The starting design was a nanobody directed at a bacterial acetyltransferase of the GNAT family. All structures and outcomes described here were computed by comparing modelled complexes, and none was measured.

Target sequence: MIRNVLNGKEAYAVCLKEDGKAIGAIELKLNGHTDMTDQDDECEMGYWLGKPFWGRGIMPEAVKEMLRHAFEDCGMRKVWISYYEGNIKSKRVQEKCGFKYQWKTQDVDVPLMHEKRTGNVSLMTREDWLSGK

Starting design: QVQLQESGGGLVQAGGSLRLSCTTSGRTSDIFVLSWFRQAPGEEREFVGAILVRLGSTYYADSVKGRFTISRDNAKNTFYLQMNSLKTEDTAVYYCAAVLFGHSGGEEDYEYWGQGTQVTVSS

A model of the two together, with the target as the first chain:
């Protein structure tokens, strides 16, 4: 089941087909209303998936549909995304969907874990989406 | 910046109920997922459940499904964990944790954590 939320933000539940239970979420922050960009034709995507559902192709499927929506329905030119270094599953999802690595961010503190985390920023452009997808 | 503070822990007999609160402050409008974790002495931290904040949908670990409920006070920056039918194995320090929109992943990517509140279930 998919649901929209207003004000330049569109949030959707990722649900199991069998019983419709929500197991994750995916969201677009449209029209530059993000920390990544202030451009009206750019957006940022974020997702969260429960651990038991990792590795089943669920999130790549949802991400690809949200990319289609961003480019075809919302008129976006760029979709930005990030994952924390070491999150192999999220890296693989983003690579499978065609996102291209751009740069790292530094020094996100996680005090409970006594560590700093580096973000990896990736990008999907409308040109790349149309040419190969 | 988001700050999280748990409250409501205490001692309760098995079969009883307890409600924990997680008060949030700071950039609370950016909270994407709010979750509860717990950790017993000598054990690894365990995911308990999550609320997908904008959607209101909830997701629970199998060990607490049907007994615990996560909810939100629409008028406040407060989330709740209602714990019913408590068992001695539910004894732990309970933490709330938040993922802000910006780094995609799942249960291992929480950025902001509370200090924890002790729940002790006696037989």
């Amino acid at each position: 089941m998919i649901r929209n939320v207003l004000n330049g933000k569109e949030a959707y539940a990722v649900c199991l087909k069998e019983d419709g239970k929500a197991i994750g979420a995916i969201e677009l922050k449209l029209n530059g209303h993000t920390d990544m960009t202030d451009q009206d034709d750019e957006c940022e995507m974020g997702y969260w998936l429960g651990k038991p559902f990792w590795g089943r192709g669920i999130m790549p499927e949802a991400v690809k549909e949200m990319l289609r929506h961003a480019f075809e329905d919302c008129g976006m030119r760029k979709v930005w995304i990030s994952y924390y270094e070491g999150n192999i599953k999220s890296k693989r999802v983003q690579e499978k969907c065609g996102f291209k690595y751009q740069w790292k961010t530094q020094d996100v503190d996680v005090p409970l874990m006594h560590e700093k985390r580096t973000g990896n920023v990736s990008l999907m452009t409308r040109e790349d989406w149309l040419s190969g997808k | 910046q988001v700050q999280l503070q748990e409250s409501g822990g205490g001692l309760v007999q098995a079969g009883g109920s307890l409600r924990l609160s997680c008060t949030t402050s700071g950039r609370t409008s950016d909270i994407f997922v709010l979750s509860w974790f717990r950790q017993a002495p000598g054990e690894e931290r365990e995911f308990v459940g999550a609320i997908l904040v904008r959607l209101g949908s909830t997701y629970y670990a199998d060990s607490v499904k049907g007994r615990f409920t996560i909810s939100r006070d629409n008028a406040k920056n407060t989330f709740y964990l209602q714990m019913n039918s408590l068992k001695t194995e539910d004894t732990a320090v309970y933490y709330c944790a938040a993922v802000l929109f910006g780094h995609s992943g799942g249960e291992e990517d929480y950025e902001y954590w509370g200090q924890g509140t002790q729940v002790t279930v006696s037989s």

Residues are numbered sequentially along each chain, not by an antibody scheme. The binder gathered Phe32, Val33, Phe47, Leu52 and Tyr59 around target Trp48. In CDR3, Phe101 lay against target Glu27, Lys29 and Glu44 to Gly46, while Ser104 and Gly105 paired with the target's backbone. Binder Arg27, Asp30, Arg54 and Glu108 formed salt bridges. This was the first working design.

## Design 1

Leucine 55 to valine with histidine 103 to isoleucine: a better predicted binder. In CDR2, Val55 kept leucine's contacts with target Ala11, Tyr12 and Ala13. In CDR3, Ile103 gave up histidine's hydrogen bonds to target Ser82 and Tyr84 and rested against Tyr83 and Tyr84. A nonpolar side chain may suit these tyrosines, though neither substitution was tested alone. Both entered the working design.

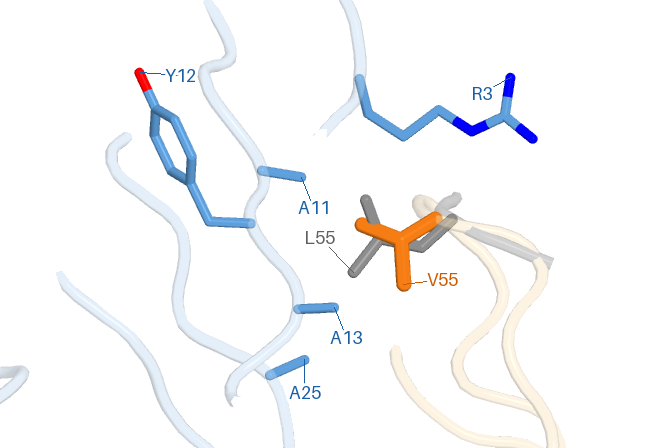
Leucine 55 to valine near target Ala11, Tyr12 and Ala13, with the old side chain gray, the new one orange and target residues blue. Throughout, dashed lines are the polar contacts of just the one model drawn; the description keeps to bonds found in a majority of the models.

## Design 2

Given glycine 102 to asparagine and glutamate 108 to lysine, predicted binding dropped. Asn102 added a backbone hydrogen bond to target Ser82, but Lys108 lost the salt bridge to target Lys51 and the contact with Trp54. Binder Gly105 and Gly106 also lost backbone hydrogen bonds. Either the charge reversal or a disturbed loop could have been responsible, and the pair was dropped.

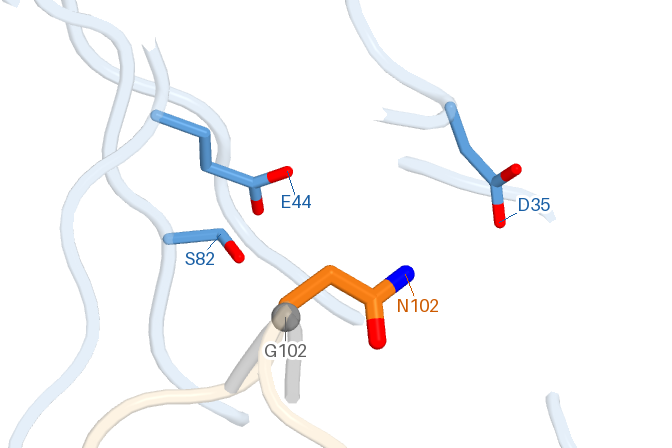
Glycine 102 to asparagine, with target Asp35, Glu44 and Ser82.

## Design 3

The variant with phenylalanine 101 to asparagine, aspartate 109 to glutamine and tyrosine 110 to tryptophan was predicted to bind far worse than the working design. It could not be placed reliably on the target, so its new contacts are unknown. The substitutions removed the broadly packed Phe101 ring and replaced residues that had hydrogen-bonded to target Asn87 and Trp48. None was kept.

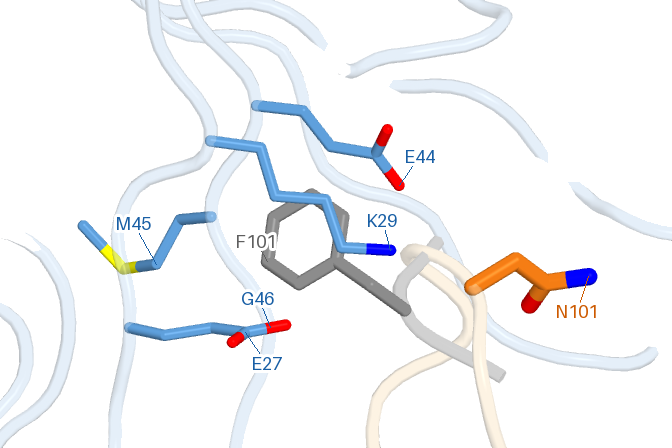
Phenylalanine 101 to asparagine, with target Glu27, Lys29 and Glu44 to Gly46.

## Design 4

Phenylalanine 32 to asparagine with serine 104 to leucine: a far worse predicted binder, with no dependable pose. Binder Phe32 had covered target Ala25 to Glu27 and Gly46 to Trp48, and Ser104 had hydrogen-bonded to the backbone of target Tyr47. Asparagine offers less nonpolar surface and leucine replaces a hydroxyl with bulk, so either could have done the damage.

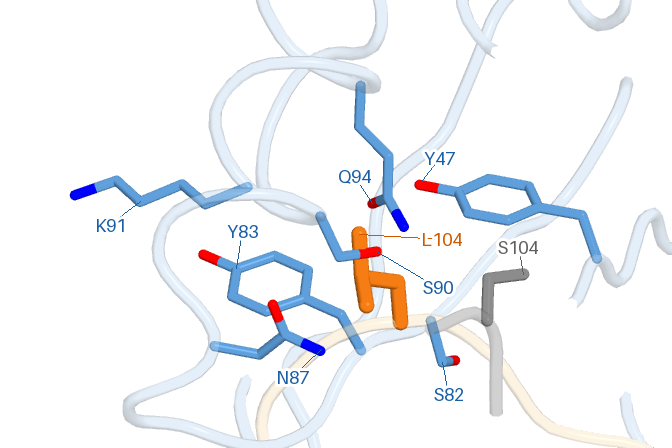
Serine 104 to leucine, laid onto the earlier design's pose, with target Tyr47, Ser82 and Ser90.

## Design 5

With leucine 52 to phenylalanine, predicted binding rose. This CDR2 residue kept its contacts with target Gly24, Ala25 and Trp48 and now also reached Ala22 and Ile23. The larger ring probably covered more of a strand left accessible by its small side chains. Phe52 joined the working design.

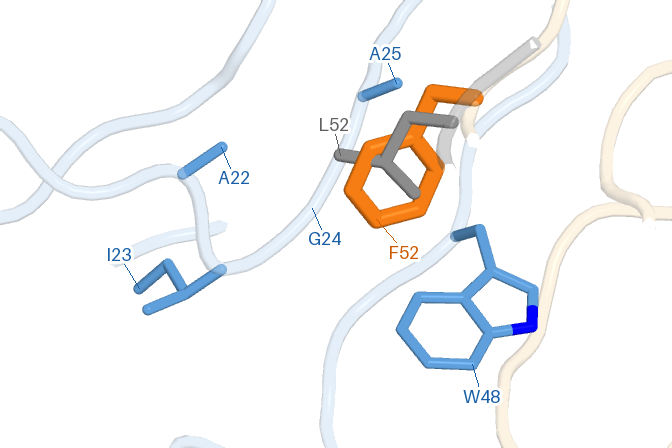
Leucine 52 to phenylalanine, with target Ala22 to Ala25 and Trp48.

## Design 6

The variant with valine 33 to glutamine, phenylalanine 101 to glutamate and glycine 102 to tyrosine was computed to be a far worse binder than the working design. No reliable complex emerged. In the old pose, these substitutions would have put a polar group against target Trp48, a negative charge near target Glu27 and Glu44, and a large ring where there had been no side chain. Their effects could not be separated.

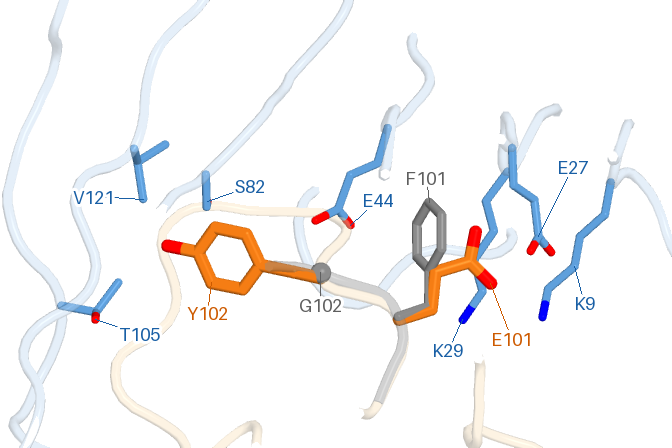
Phenylalanine 101 to glutamate and glycine 102 to tyrosine, laid onto the earlier design's pose, with target Glu27, Lys29, Glu44 and Ser82.

## Design 7

Glycine 102 to valine alone: a worse predicted binder. The glycine had only grazed target Glu44 and Ser82, whereas valine leaned on target Asp35. The contacts did not clearly explain the loss, although the loop may need glycine's backbone freedom here. Gly102 stayed.

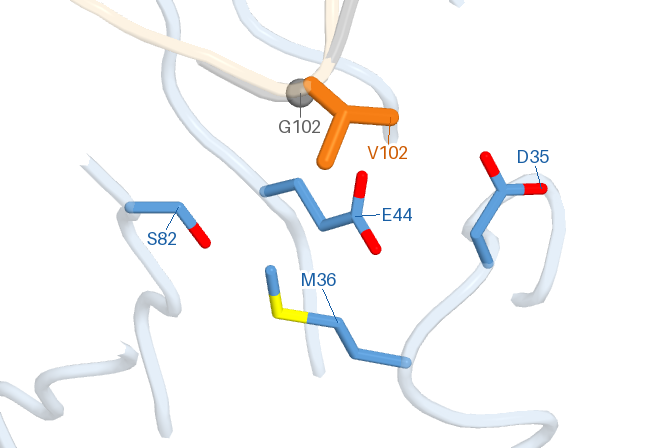
Glycine 102 to valine, with target Asp35, Met36, Glu44 and Ser82.

## Design 8

Given arginine 27 to tyrosine, glutamate 108 to aspartate and tyrosine 110 to asparagine, predicted binding stayed about level. In CDR1, Tyr27 lost the salt bridge to target Asp35, while Asp108 in CDR3 preserved the one to target Lys51. Asn110 traded a hydrogen bond to target Trp48 for a backbone hydrogen bond to target Arg117. The losses were perhaps minor or offset, and the working design was left unchanged.

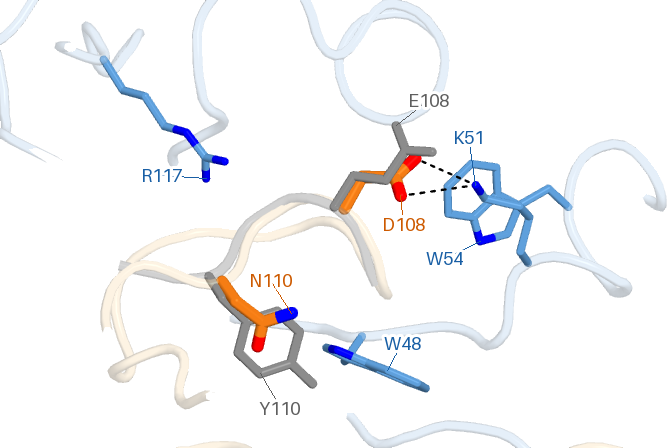
Glutamate 108 to aspartate and tyrosine 110 to asparagine, with target Trp48, Lys51, Trp54 and Arg117.

## Design 9

The variant with valine 55 to leucine, tyrosine 110 to phenylalanine and glutamate 111 to glutamine was a better predicted binder than the working design. Leu55 reached target Ala13, which valine by then no longer touched. Phe110 packed against target Trp48 where tyrosine had made a hydrogen bond, and Gln111 held target Tyr84 as glutamate had. Improved nonpolar packing is a plausible reason, but no single substitution can be credited. All three were carried forward.

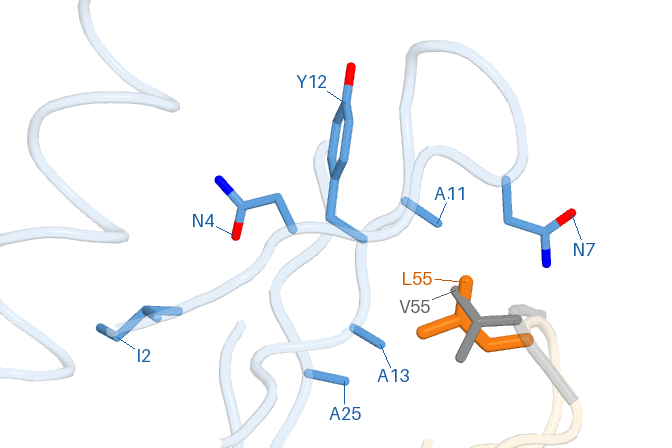
Valine 55 to leucine, with target Ala11, Tyr12 and Ala13.

## Design 10

Glycine 106 to isoleucine: a far worse predicted binder. Ile106 touched target Trp54, but the backbone hydrogen bond to target Trp48 disappeared, as did the one between binder Gly105 and target Leu49. A branched side chain probably kept CDR3 from lying closely along this strand.

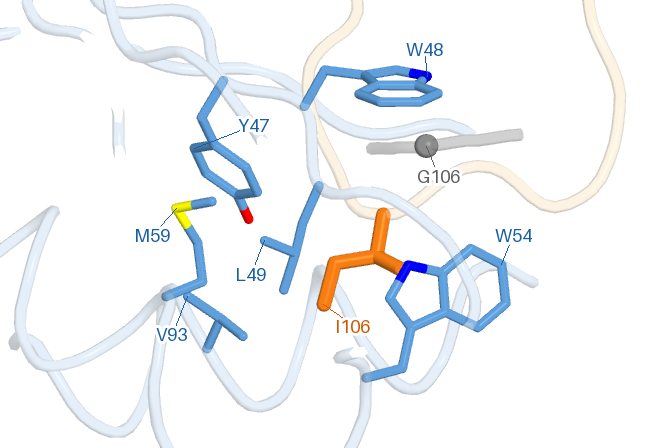
Glycine 106 to isoleucine, with target Tyr47 to Leu49 and Trp54.

## Design 11

With serine 104 to methionine, phenylalanine 110 to leucine and tyrosine 112 to leucine, predicted binding dropped sharply. Met104 lost serine's hydrogen bonds to target Tyr47, Ser82 and Ser90 and only brushed the surface. Leu110 moved from target Trp48 to Tyr84, and binder Leu112 made a new contact with the target's own Leu112. These shifts suggest that CDR3 had been displaced.

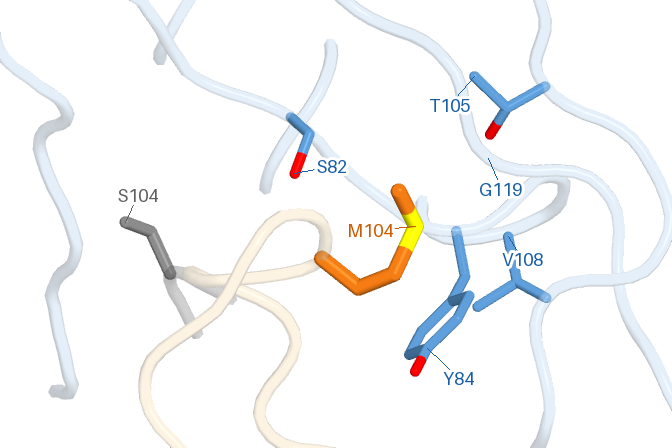
Serine 104 to methionine, with the old binder laid onto the new pose, near target Ser82 and Tyr84.

## Design 12

The phenylalanine 110 to glutamate variant was predicted to bind far worse than the working design, and its position on the target was uncertain. The ring against target Trp48 was gone, but asparagine had been tolerated here in design 8, alongside other substitutions. The added charge, in an already acidic stretch of CDR3, may therefore have mattered more than the missing ring.

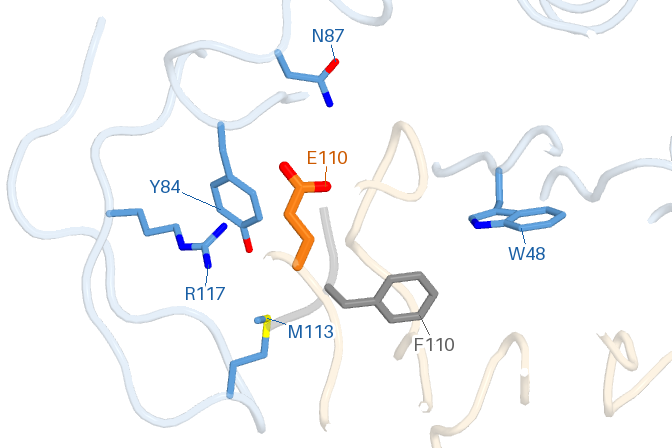
Phenylalanine 110 to glutamate, with target Trp48, Tyr84 and Arg117.

## Design 13

Leucine 55 to lysine: a worse predicted binder. Lys55 left target Ala11, Tyr12 and Ala13 and touched target Leu6 instead. This largely nonpolar patch had accommodated both leucine and valine, and presumably offered little to a charged side chain.

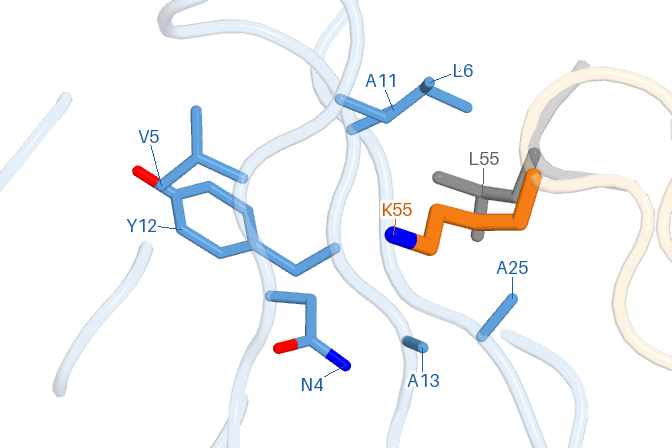
Leucine 55 to lysine, with target Leu6 and Ala11 to Ala13.

## Design 14

Given phenylalanine 52 to asparagine, phenylalanine 101 to threonine and tyrosine 112 to phenylalanine, computed binding fell steeply. Asn52 retained only its contact with target Ala25. Thr101 gained a hydrogen bond to target Glu27 but no longer reached Glu44 to Gly46. Binder position 112 had no consistent contact before or after, so lost packing at 52 and 101 was the likelier cause.

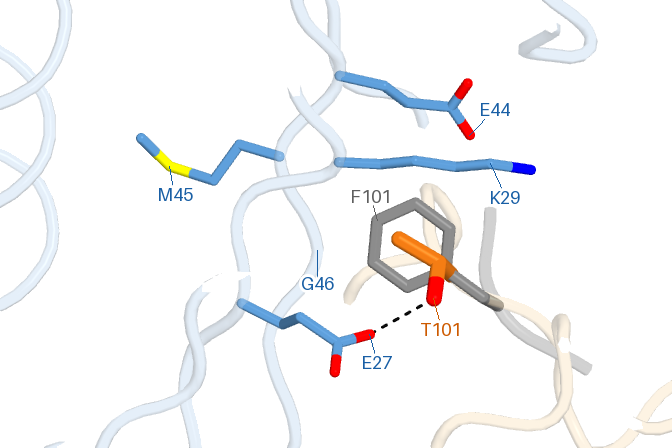
Phenylalanine 101 to threonine, with target Glu27, Lys29 and Glu44 to Gly46.

## Design 15

The variant with leucine 55 to asparagine and aspartate 109 to tryptophan was a worse predicted binder than the working design. Asn55 exchanged packing across target Ala11 to Ala13 for a hydrogen bond to the Tyr12 backbone. Trp109 spread over target Tyr84, Gly86, Asn87 and Arg117 but lost the hydrogen bond to Asn87. The new contacts apparently did not make up for the old.

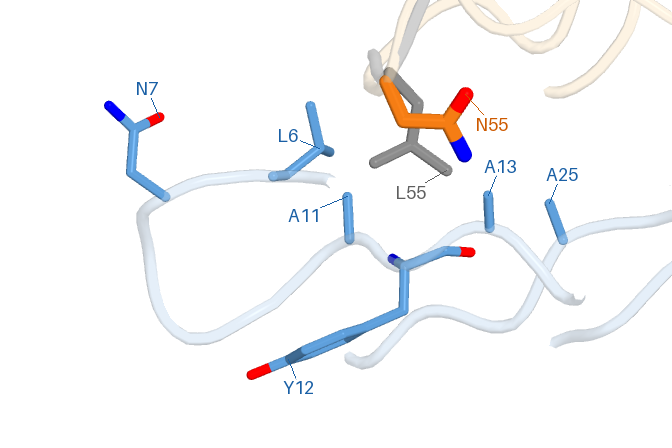
Leucine 55 to asparagine, with target Ala11, Tyr12 and Ala13.

## Design 16

Valine 33 to tryptophan: a far worse predicted binder. This CDR1 residue still touched target Trp48, but binder Phe32 and Phe110 no longer did. The bulky indole seems to have crowded them out, and Val33 stayed.

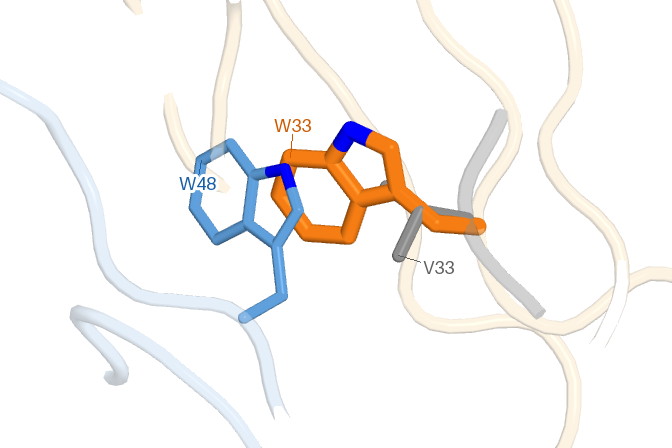
Valine 33 to tryptophan, with target Trp48.

## The final design and what the target favors

Design 9 was the best overall, with a confidently modelled interface and far better predicted binding than the start. It differed from the start by Phe52, Ile103, Phe110 and Gln111, position 55 having returned to leucine.

Final sequence: QVQLQESGGGLVQAGGSLRLSCTTSGRTSDIFVLSWFRQAPGEEREFVGAIFVRLGSTYYADSVKGRFTISRDNAKNTFYLQMNSLKTEDTAVYYCAAVLFGISGGEEDFQYWGQGTQVTVSS

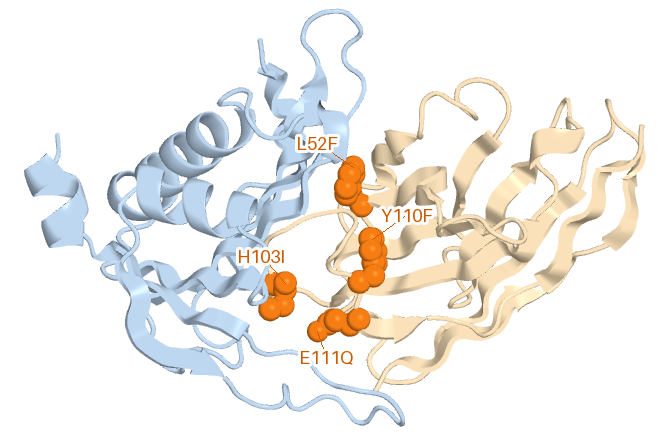
The whole final complex, with the target pale blue, the binder pale orange and the side chains that differ from the start as orange spheres.

The predictions favor a binder that surrounds target Trp48 with fitted nonpolar side chains: rings at 32, 52 and 110 and a compact valine at 33. They also favor an aliphatic residue at 55 and, on evidence from combined substitutions, phenylalanine at 101, isoleucine at 103 and an acid at 108 facing target Lys51. CDR3 fares best with glycines at 102 and 106 and serine at 104, which appear to let its backbone hydrogen-bond to the target. The predictions disfavor bulk at 33, 102, 104 or 106, polar replacements at 32, 52, 55 or 101, and a negative charge at 110.